# Designing a minibinder for a DUF4019 domain-containing protein

The target is a DUF4019 domain-containing protein from Comamonadaceae.

Target sequence: MVKRHATLLALACCAAVPAATQAAESWMRAQVEALPAFVRQVLPCGQWTEASRQGTYRVVEANVNEGAGSELYVQWVTDPLQGDPSRVTKTIAFSELNDDHSQYRFESVQCRARGAAIEITVKARYEHDEDDRLRTFNVRVEPGGSYRLGEVGARKRK

Starting binder sequence: MKYIEATLEEIKKLFSNPSALEALKELGKPYELDENAVLIGYREIDGYDIFIFKKDGKYYIYIAER

The two are predicted to dock like this:
Amino acid sequence: MVKRHATLLALACCAAVPAATQAAESWMRAQVEALPAFVRQVLPCGQWTEASRQGTYRVVEANVNEGAGSELYVQWVTDPLQGDPSRVTKTIAFSELNDDHSQYRFESVQCRARGAAIEITVKARYEHDEDDRLRTFNVRVEPGGSYRLGEVGARKRK
Amino acid sequence: MKYIEATLEEIKKLFSNPSALEALKELGKPYELDENAVLIGYREIDGYDIFIFKKDGKYYIYIAER
């Protein structure tokens, strides 16, 4: 009784397929429209290969706190294959920069390939700095998703 | 739809030096993109939304007015 009723409703609820059908206007337009408004920029950088897949990294700079702060992410975007369209397979965030209580505002984000890895240079101002100085961070991201982040010149005290 | 084929170096230059946008708009060649193109870049420059698509190992710039 209940299972037959729910099964029919579940099949009718395959109407969620219309969201995929609405992308039929244009695959490129659908991707543009899916980009969240808080994204300030997306920077393509380098190429990665892992197991049987390959693709491009993209570095995402997001606005937070109504534009007073910035956050950084890196995504692995696959090259499309027959029957397997391009998608994001991994996203990492950088907790050292993406801190709700200690926010940075980025002035520049640059990226360069280093073999299968990428190196990101972020120049940012820290919310709690009284002198409004520009800090420089260097981030190395490996194709497996591990990373190393350091501030240039931060080793003044032990 | 008008797409401009570009190298990754040209894209990085555009993103770091917005004045290059006008030259790219005049030199662009029309290209057809299809369902195998993927959005990998975005930035606003001088009131335009600049989108970067990748297809078959090449990059394509789409310039849209805001």

All structures and binding outcomes here are computed, not measured.

## Design 1

Consider changing the binder's Arg66 to Gln. Does this raise, lower or preserve binding relative to the parent sequence, the best design so far?

It lowers predicted binding. Neither side chain at this terminal position holds a contact with the target. Binder Arg43 now lies near the like-charged target Arg40, but the contacts offer no direct explanation.

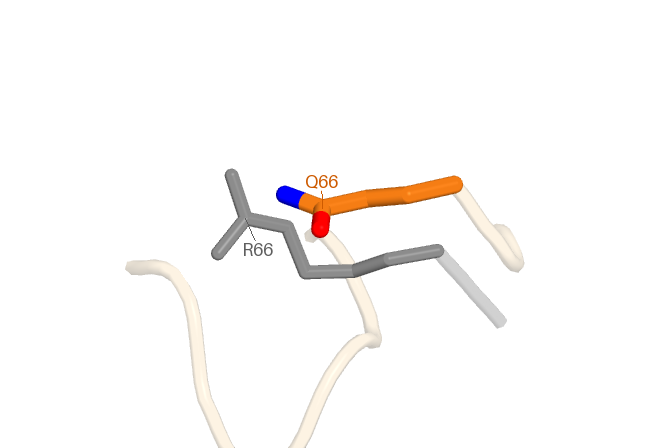
Arg66 to Gln, with no target residue near enough to draw; close-ups show old side chains in gray, new ones in orange and target residues in blue. Only one of the repeated predictions is pictured each time, with dashes for its possible hydrogen bonds; a bond that most other predictions lack is treated as absent in the text.

## Design 2

How does changing the binder's Tyr42 to Thr affect affinity?

Predicted affinity falls sharply, and the binder cannot be placed reliably. Tyr42, on the second strand, lies against target Leu35, Arg40 and Val42 and forms a backbone-to-backbone hydrogen bond with that valine. Threonine is probably too small to cover this surface.

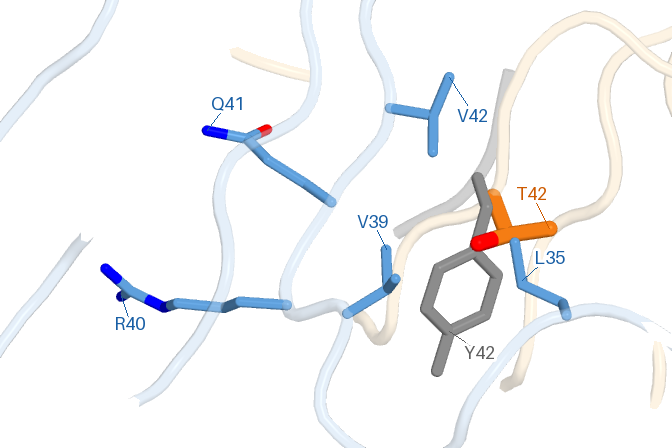
Tyr42 to Thr, overlaid on the parent's pose, with target Leu35, Arg40 and Val42.

## Design 3

What is the binding consequence of changing the binder's Glu35 to Arg?

Modelled binding is reduced. In this loop, Glu35 rests against target Trp27 and hydrogen-bonds to it through the backbone. Arginine keeps the contact but loses the bond, perhaps because the charge reversal shifts the loop.

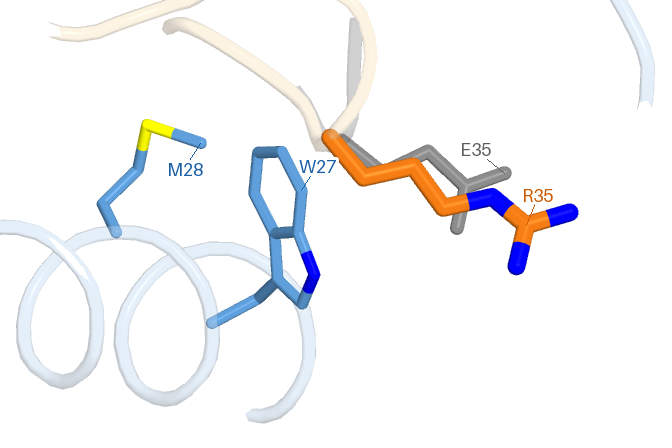
Glu35 to Arg, with the old binder overlaid on the new pose, beside target Trp27 and Met28.

## Design 4

What would you expect from changing the binder's Tyr3 to Val and Tyr42 to Ile?

Expect much weaker binding, with no dependable pose. Tyr3, on the first strand, only grazes target Met28, whereas Tyr42 is well engaged. The changes are not separated, but the result fits the idea that a branched hydrophobic side chain cannot replace the broad ring at 42.

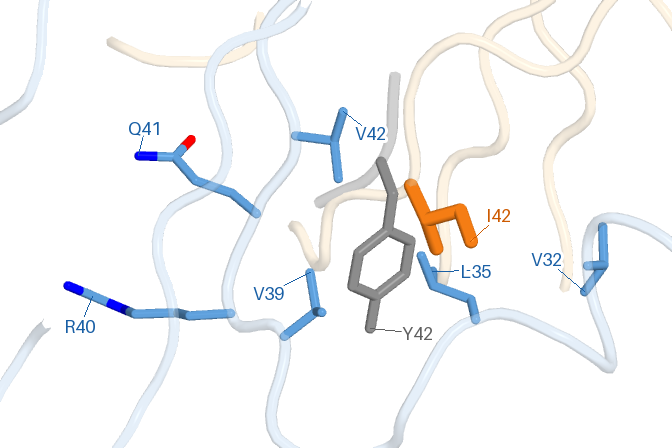
Tyr42 to Ile, overlaid on the parent's pose, with target Val32, Leu35, Arg40 and Val42.

## Design 5

Consider changing the binder's Tyr42 to Asn. Does this raise, lower or preserve binding?

It greatly lowers predicted binding, again leaving the pose uncertain. Asparagine is small and polar, a poor match for target Leu35 and Val42. Threonine, isoleucine and asparagine could all form the backbone hydrogen bond, so the ring is probably what they lack.

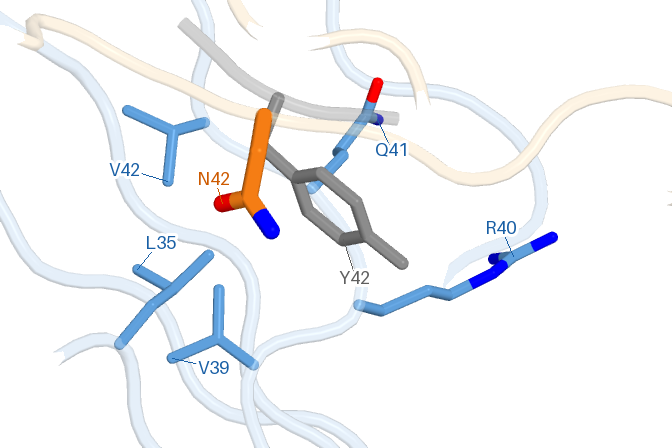
Tyr42 to Asn, overlaid on the parent's pose, with target Leu35, Arg40 and Val42.

## Design 6

How does changing the binder's Lys54 to Leu affect affinity?

Computed affinity drops steeply, and no trustworthy pose emerges. From the third strand, Lys54 hydrogen-bonds to target Thr56 and forms a salt bridge with target Asp79. Leucine's side chain can do neither, which probably removes an anchor.

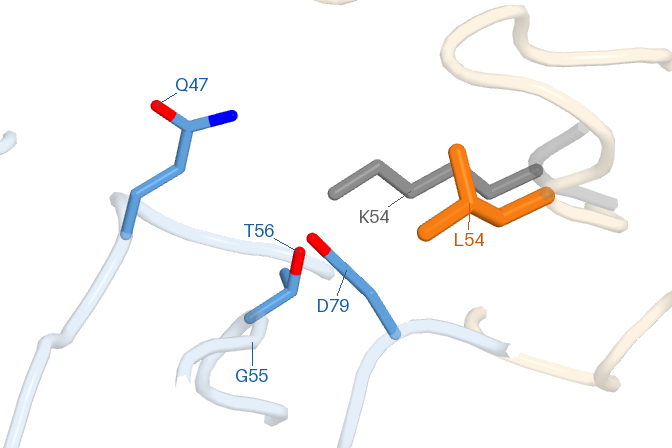
Lys54 to Leu, with target Gln47, Thr56 and Asp79.

## Design 7

What is the binding consequence of changing the binder's Glu35 to Lys and Phe53 to Val?

Predicted binding is greatly reduced. Lys35 lets go of target Trp27, and binder Ala37 loses its backbone hydrogen bonds to target Trp27 and Gln31. Val53, on the third strand, still meets target Met28, though with a smaller side chain.

Binder Ile11 and Ile52 gain contact with target Pro44, while binder Arg43 nears the like-charged target Arg40. Either change could be loosening the hold on the target's helix.

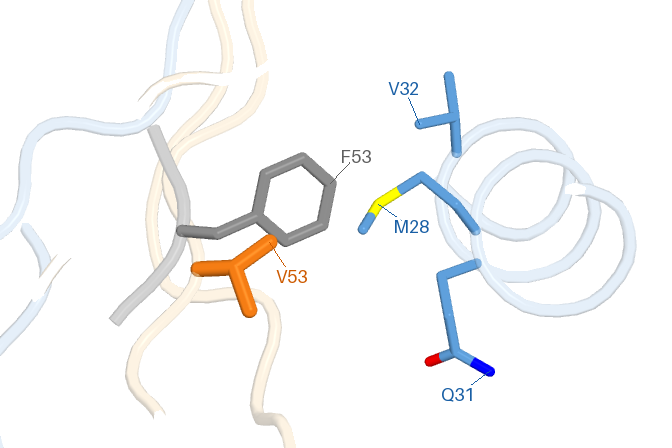
Phe53 to Val, with target Met28, Gln31 and Val32.

## Design 8

What would you expect from changing the binder's Leu39 to Val?

Expect far weaker binding and an unresolved pose. Leu39, on the second strand, leans on target Gln31 and makes backbone hydrogen bonds to target Gln31 and Arg58. Valine is shorter and branches nearer the backbone, so it may fit too poorly to support those bonds.

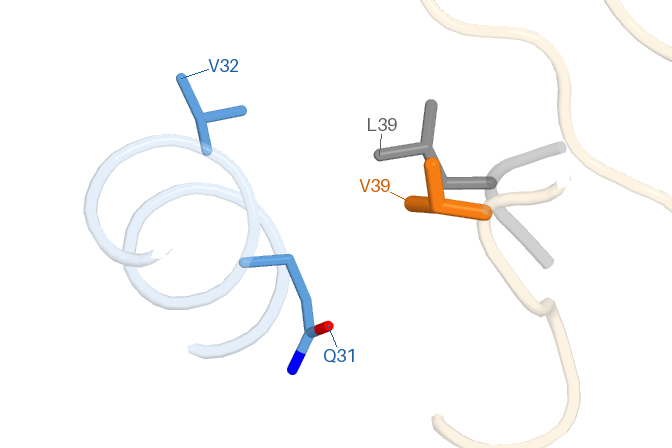
Leu39 to Val, with target Gln31 and Val32.

## Design 9

Consider changing the binder's Lys12 to Trp and Ile40 to Val. Does this raise, lower or preserve binding?

It raises predicted binding, and this becomes the parent sequence. Lys12, on the first helix, only brushes target Cys111 and Arg112. Trp12 lies against target Cys45 and Arg112 and hydrogen-bonds to the backbone of target Pro44. Val40, on the second strand, keeps isoleucine's contact with Pro44 and adds target Thr56.

Binder Ile11 and Val38 gain contacts with target Pro44 and Pro80, respectively. The gains appear to outweigh the loss of backbone bonds from binder Glu35 and Ala37 to target Trp27, and of binder Tyr42's contact with target Arg40. Neither change can be credited alone.

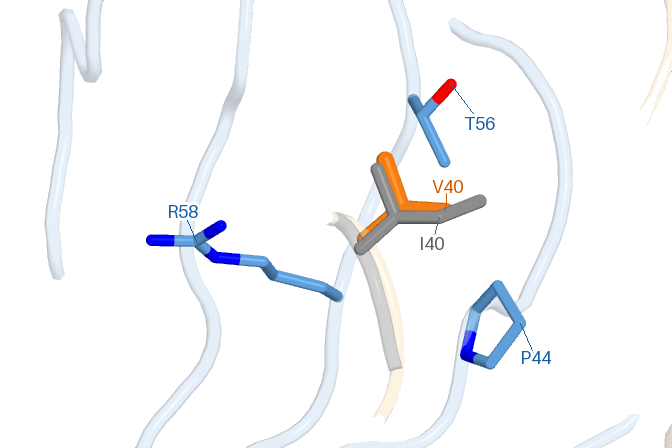
Ile40 to Val, with target Pro44, Thr56 and Arg58.

## Design 10

How does changing the binder's Lys54 to Gln and Tyr59 to Phe affect affinity?

Predicted affinity decreases sharply, with no reliable placement. Glutamine can hydrogen-bond but has no charge to pair with target Asp79. Tyr59, on the fourth strand, only skims target Pro44 and Thr56, so the lysine is the likelier loss, though the pair does not prove it.

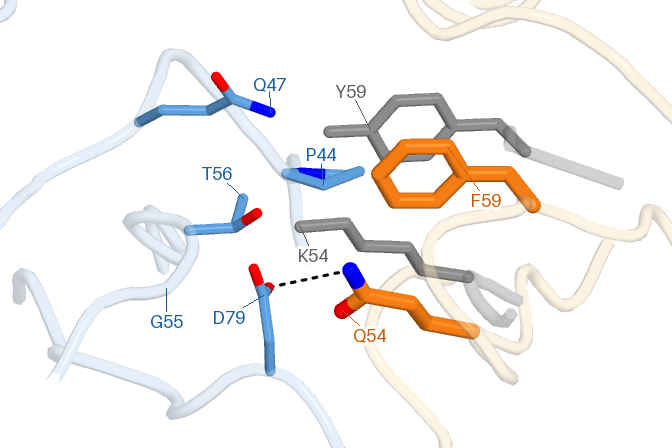
Lys54 to Gln and Tyr59 to Phe, with target Pro44, Thr56 and Asp79.

## Design 11

What is the binding consequence of changing the binder's Trp12 to His and Arg43 to Lys?

Modelled binding is enhanced, and both changes enter the parent sequence. His12 keeps the hydrogen bond to target Pro44's backbone, adds one to target Cys111's backbone, and trades contact with target Cys45 and Arg112 for target Leu43. Its compact ring, with two nitrogens, may suit these backbone groups. Lys43, on the second strand, touches target Gln41 as arginine does, and its share of the gain is unknown.

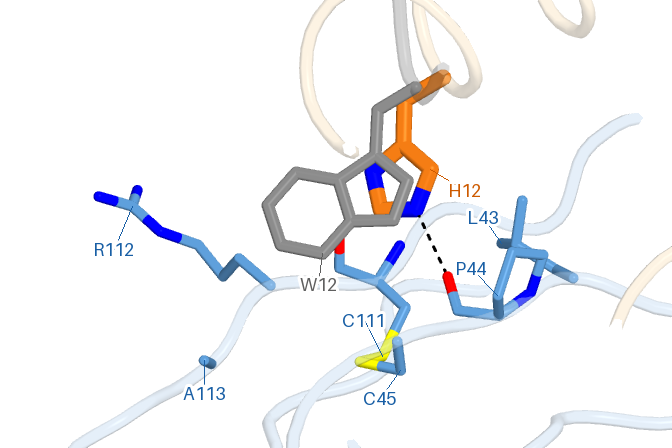
Trp12 to His, with target Leu43, Pro44, Cys45, Cys111 and Arg112.

## Design 12

What would you expect from changing the binder's Phe53 to His and Tyr59 to Asp?

Expect much weaker binding. His53 loses phenylalanine's contact with target Met28, and Asp59 makes no lasting contact. Binder Lys54 gains contact with target Thr56, but binder Glu35 leaves target Trp27, and binder Ala37 and Leu39 lose their backbone bonds to target Gln31. A polar ring may suit Met28 poorly, although the new charge at 59 could also matter.

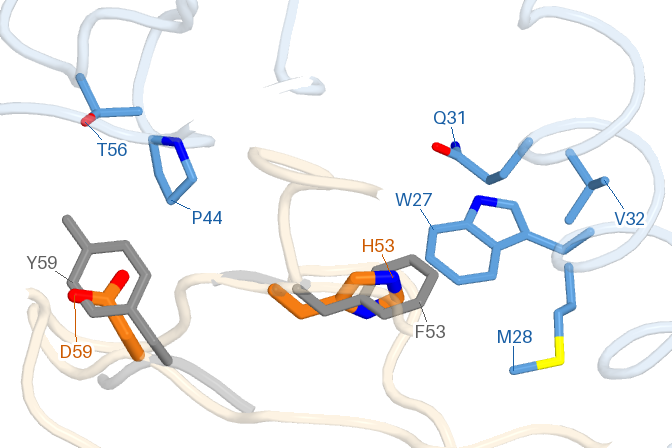
Phe53 to His and Tyr59 to Asp, with target Met28, Gln31, Pro44 and Thr56.

## Design 13

Consider changing the binder's Glu35 to Gln and Phe51 to Asn. Does this raise, lower or preserve binding?

It lowers predicted binding severely, leaving no credible pose. In the parent sequence, Glu35 touches target Trp27, and Phe51, on the third strand, covers target Val32. Replacing that hydrophobic ring with a small amide is a plausible cause, but losing the charge at 35 may contribute.

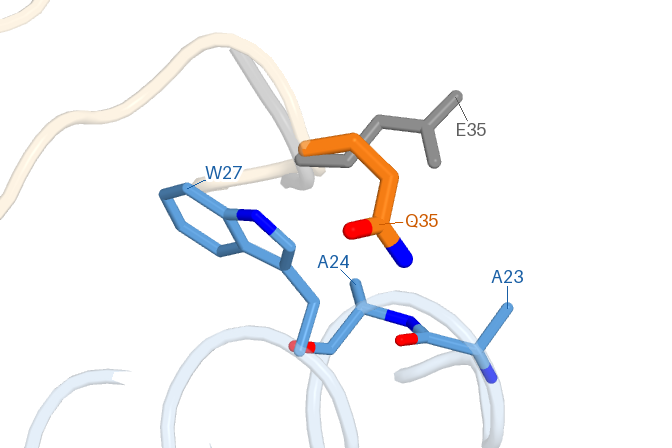
Glu35 to Gln, overlaid on the parent's pose, with target Ala23, Ala24 and Trp27.

## Design 14

How does changing the binder's Leu33 to Tyr affect affinity?

Predicted affinity increases, making this the parent sequence. From its loop, Leu33 reaches only target Met28, while tyrosine also spans target Ala24 and Glu25. Binder Glu35 shifts its contact from target Trp27 to Ala24, and both it and binder Ala37 regain their backbone hydrogen bonds to Trp27. The larger ring seems to settle the loop against the target's helix.

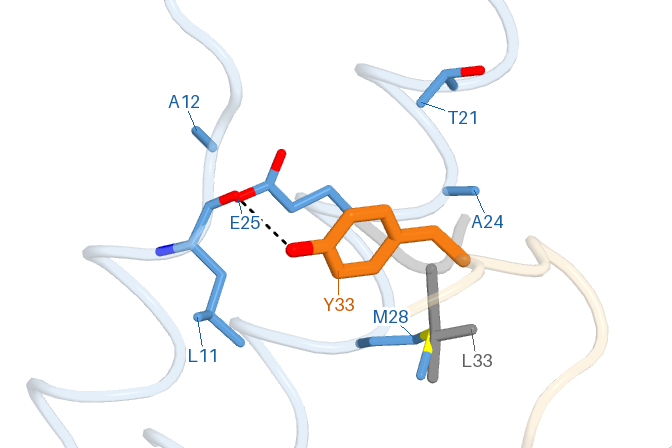
Leu33 to Tyr, with target Ala24, Glu25 and Met28.

## Design 15

What is the binding consequence of changing the binder's Glu44 to Asn?

Computed binding is reduced. Neither residue at this second-strand position keeps in touch with the target, so the contacts do not explain the result.

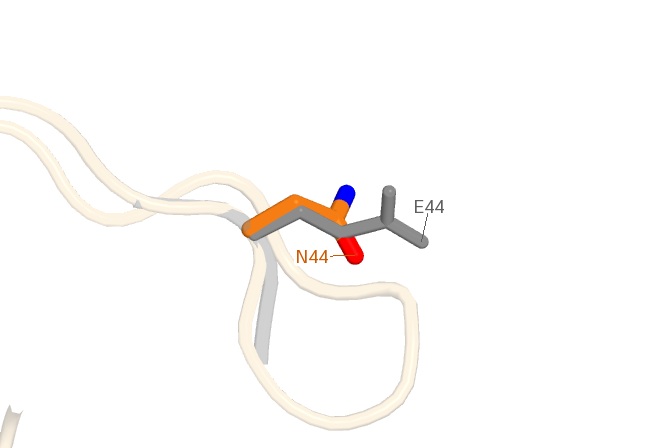
Glu44 to Asn, with no target residue near enough to draw.

## Design 16

What would you expect from changing the binder's Phe51 to Tyr?

Expect weaker binding. Both rings meet target Val32. The added hydroxyl may be awkward to accommodate beside this hydrophobic residue, though no lost contact confirms that.

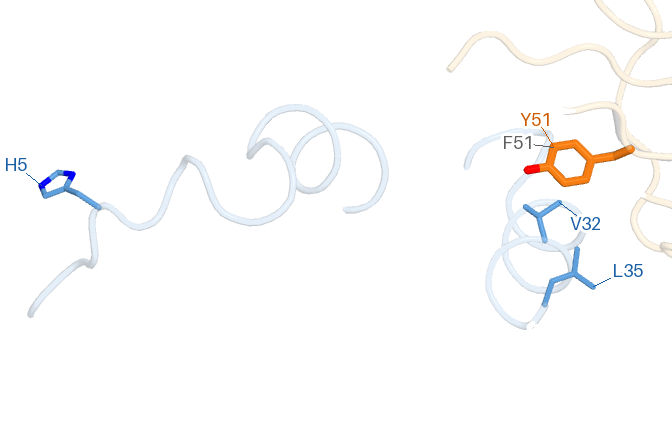
Phe51 to Tyr, with target His5, Val32 and Leu35.

## Design 17

Consider changing the binder's Tyr33 to Lys and Lys54 to Ser. Does this raise, lower or preserve binding?

It lowers predicted binding greatly. Lys33 gives up target Ala24, Glu25 and Met28 and merely grazes target Trp27. Ser54 only brushes target Gln47 and Thr56, losing the hydrogen bond and the salt bridge to target Asp79. Binder Glu35 also leaves target Ala24.

New contacts from binder His12 to target Cys111 and from binder Tyr31 to target Met28 apparently cannot compensate. Both changes probably contribute.

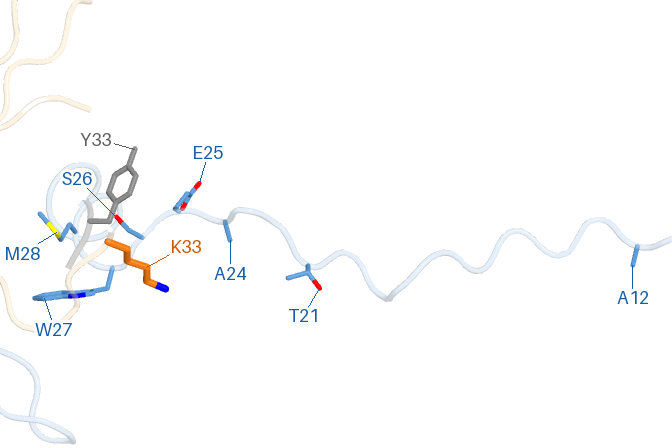
Tyr33 to Lys, with target Ala24, Glu25, Trp27 and Met28.

## Design 18

How does changing the binder's Ile50 to Val and Phe51 to Tyr affect affinity?

Modelled affinity decreases. Position 50, on the third strand, has no sustained target contact with either side chain, and Tyr51 still meets target Val32. The outcome resembles that of Tyr51 alone, so shortening its neighbour offers no evident rescue.

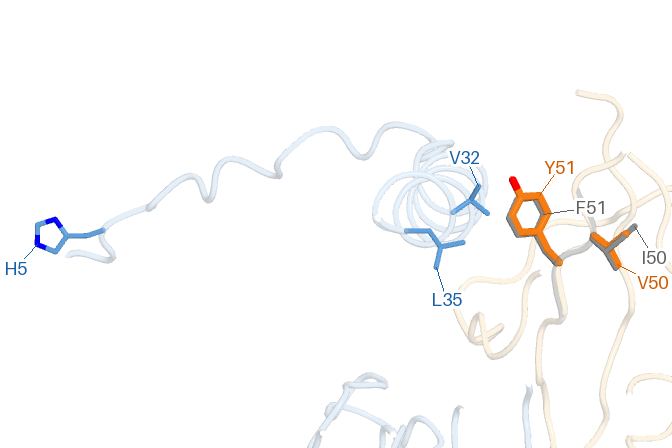
Phe51 to Tyr and Ile50 to Val, with target His5, Val32 and Leu35.

## Design 19

What is the binding consequence of changing the binder's Ala37 to Gln and Val38 to Ser?

Predicted binding is reduced, and the pose shifts. In the loop, Ala37 nestles against target Met28 and makes backbone bonds to target Trp27 and Gln31, whereas Gln37 only skims target Pro80 and Ser86. On the adjoining strand, Ser38 replaces valine's packing against Pro80 and Ser86 with hydrogen bonds to Ser86 and the backbone of target Thr78.

Binder Lys43 gains a hydrogen bond to target Gln41, and binder Phe51 and Phe53 reach target Met28 and Trp27, respectively. However, binder Tyr33 loses target Glu25 and Met28, and binder Glu35 loses target Ala24. The new interactions seem not to repay the displaced loop.

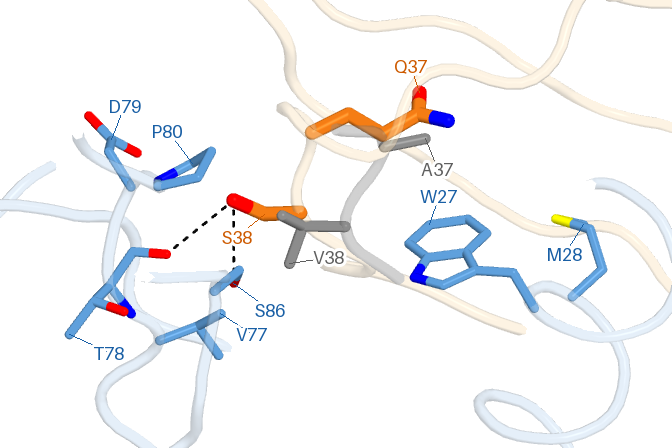
Val38 to Ser and Ala37 to Gln, with target Trp27, Met28, Thr78, Pro80 and Ser86.

## What this target wants from a binder

Design 14 is the best overall. It carries Lys12 to His, Leu33 to Tyr, Ile40 to Val and Arg43 to Lys, and is predicted to bind far better than the starting binder, with a confidently modelled interface.

Final binder sequence: MKYIEATLEEIHKLFSNPSALEALKELGKPYEYDENAVLVGYKEIDGYDIFIFKKDGKYYIYIAER

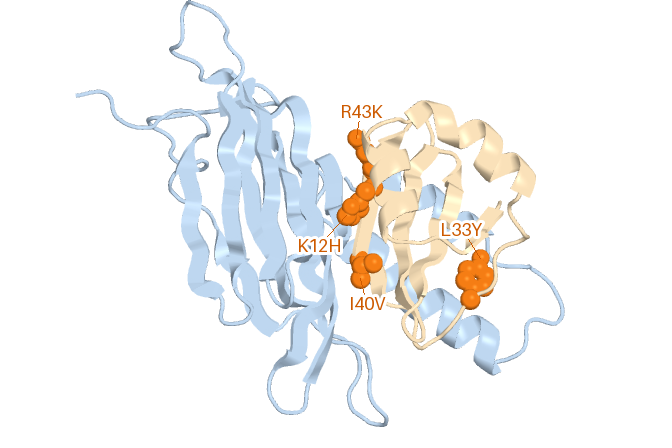
The final complex, with the target in pale blue, the binder in pale orange and side chains that differ from the start as orange spheres.

Along the target's helix from Ala24 to Val32, the predictions favor broad rings: binder Tyr33 over Ala24, Glu25 and Met28, with Phe51 and Phe53 against Val32 and Met28. They also favor keeping binder Glu35, Ala37 and Leu39, whose backbones bond to target Trp27, Gln31 and Arg58.

Along the target's strand from Arg40 to Pro44, they favor binder Tyr42, which combines backbone pairing with cover for target Leu35 and Val42. Hydrophobic binder residues Leu8, Ile11, Phe15 and Val40 gather around target Leu43 and Pro44, beside His12 with its hydrogen bonds to the target backbone. Binder Lys54 supplies the positive charge for target Asp79.

The predictions argue against smaller side chains at binder positions 39 and 42, an uncharged residue at 54, a positive one at 35, and added polarity at 51. Polar replacements at 37, 38 and 53 also fare poorly, though only in paired changes. Even binder Glu44 and Arg66, which make no steady target contact, are predicted to be better kept than exchanged for neutral amides.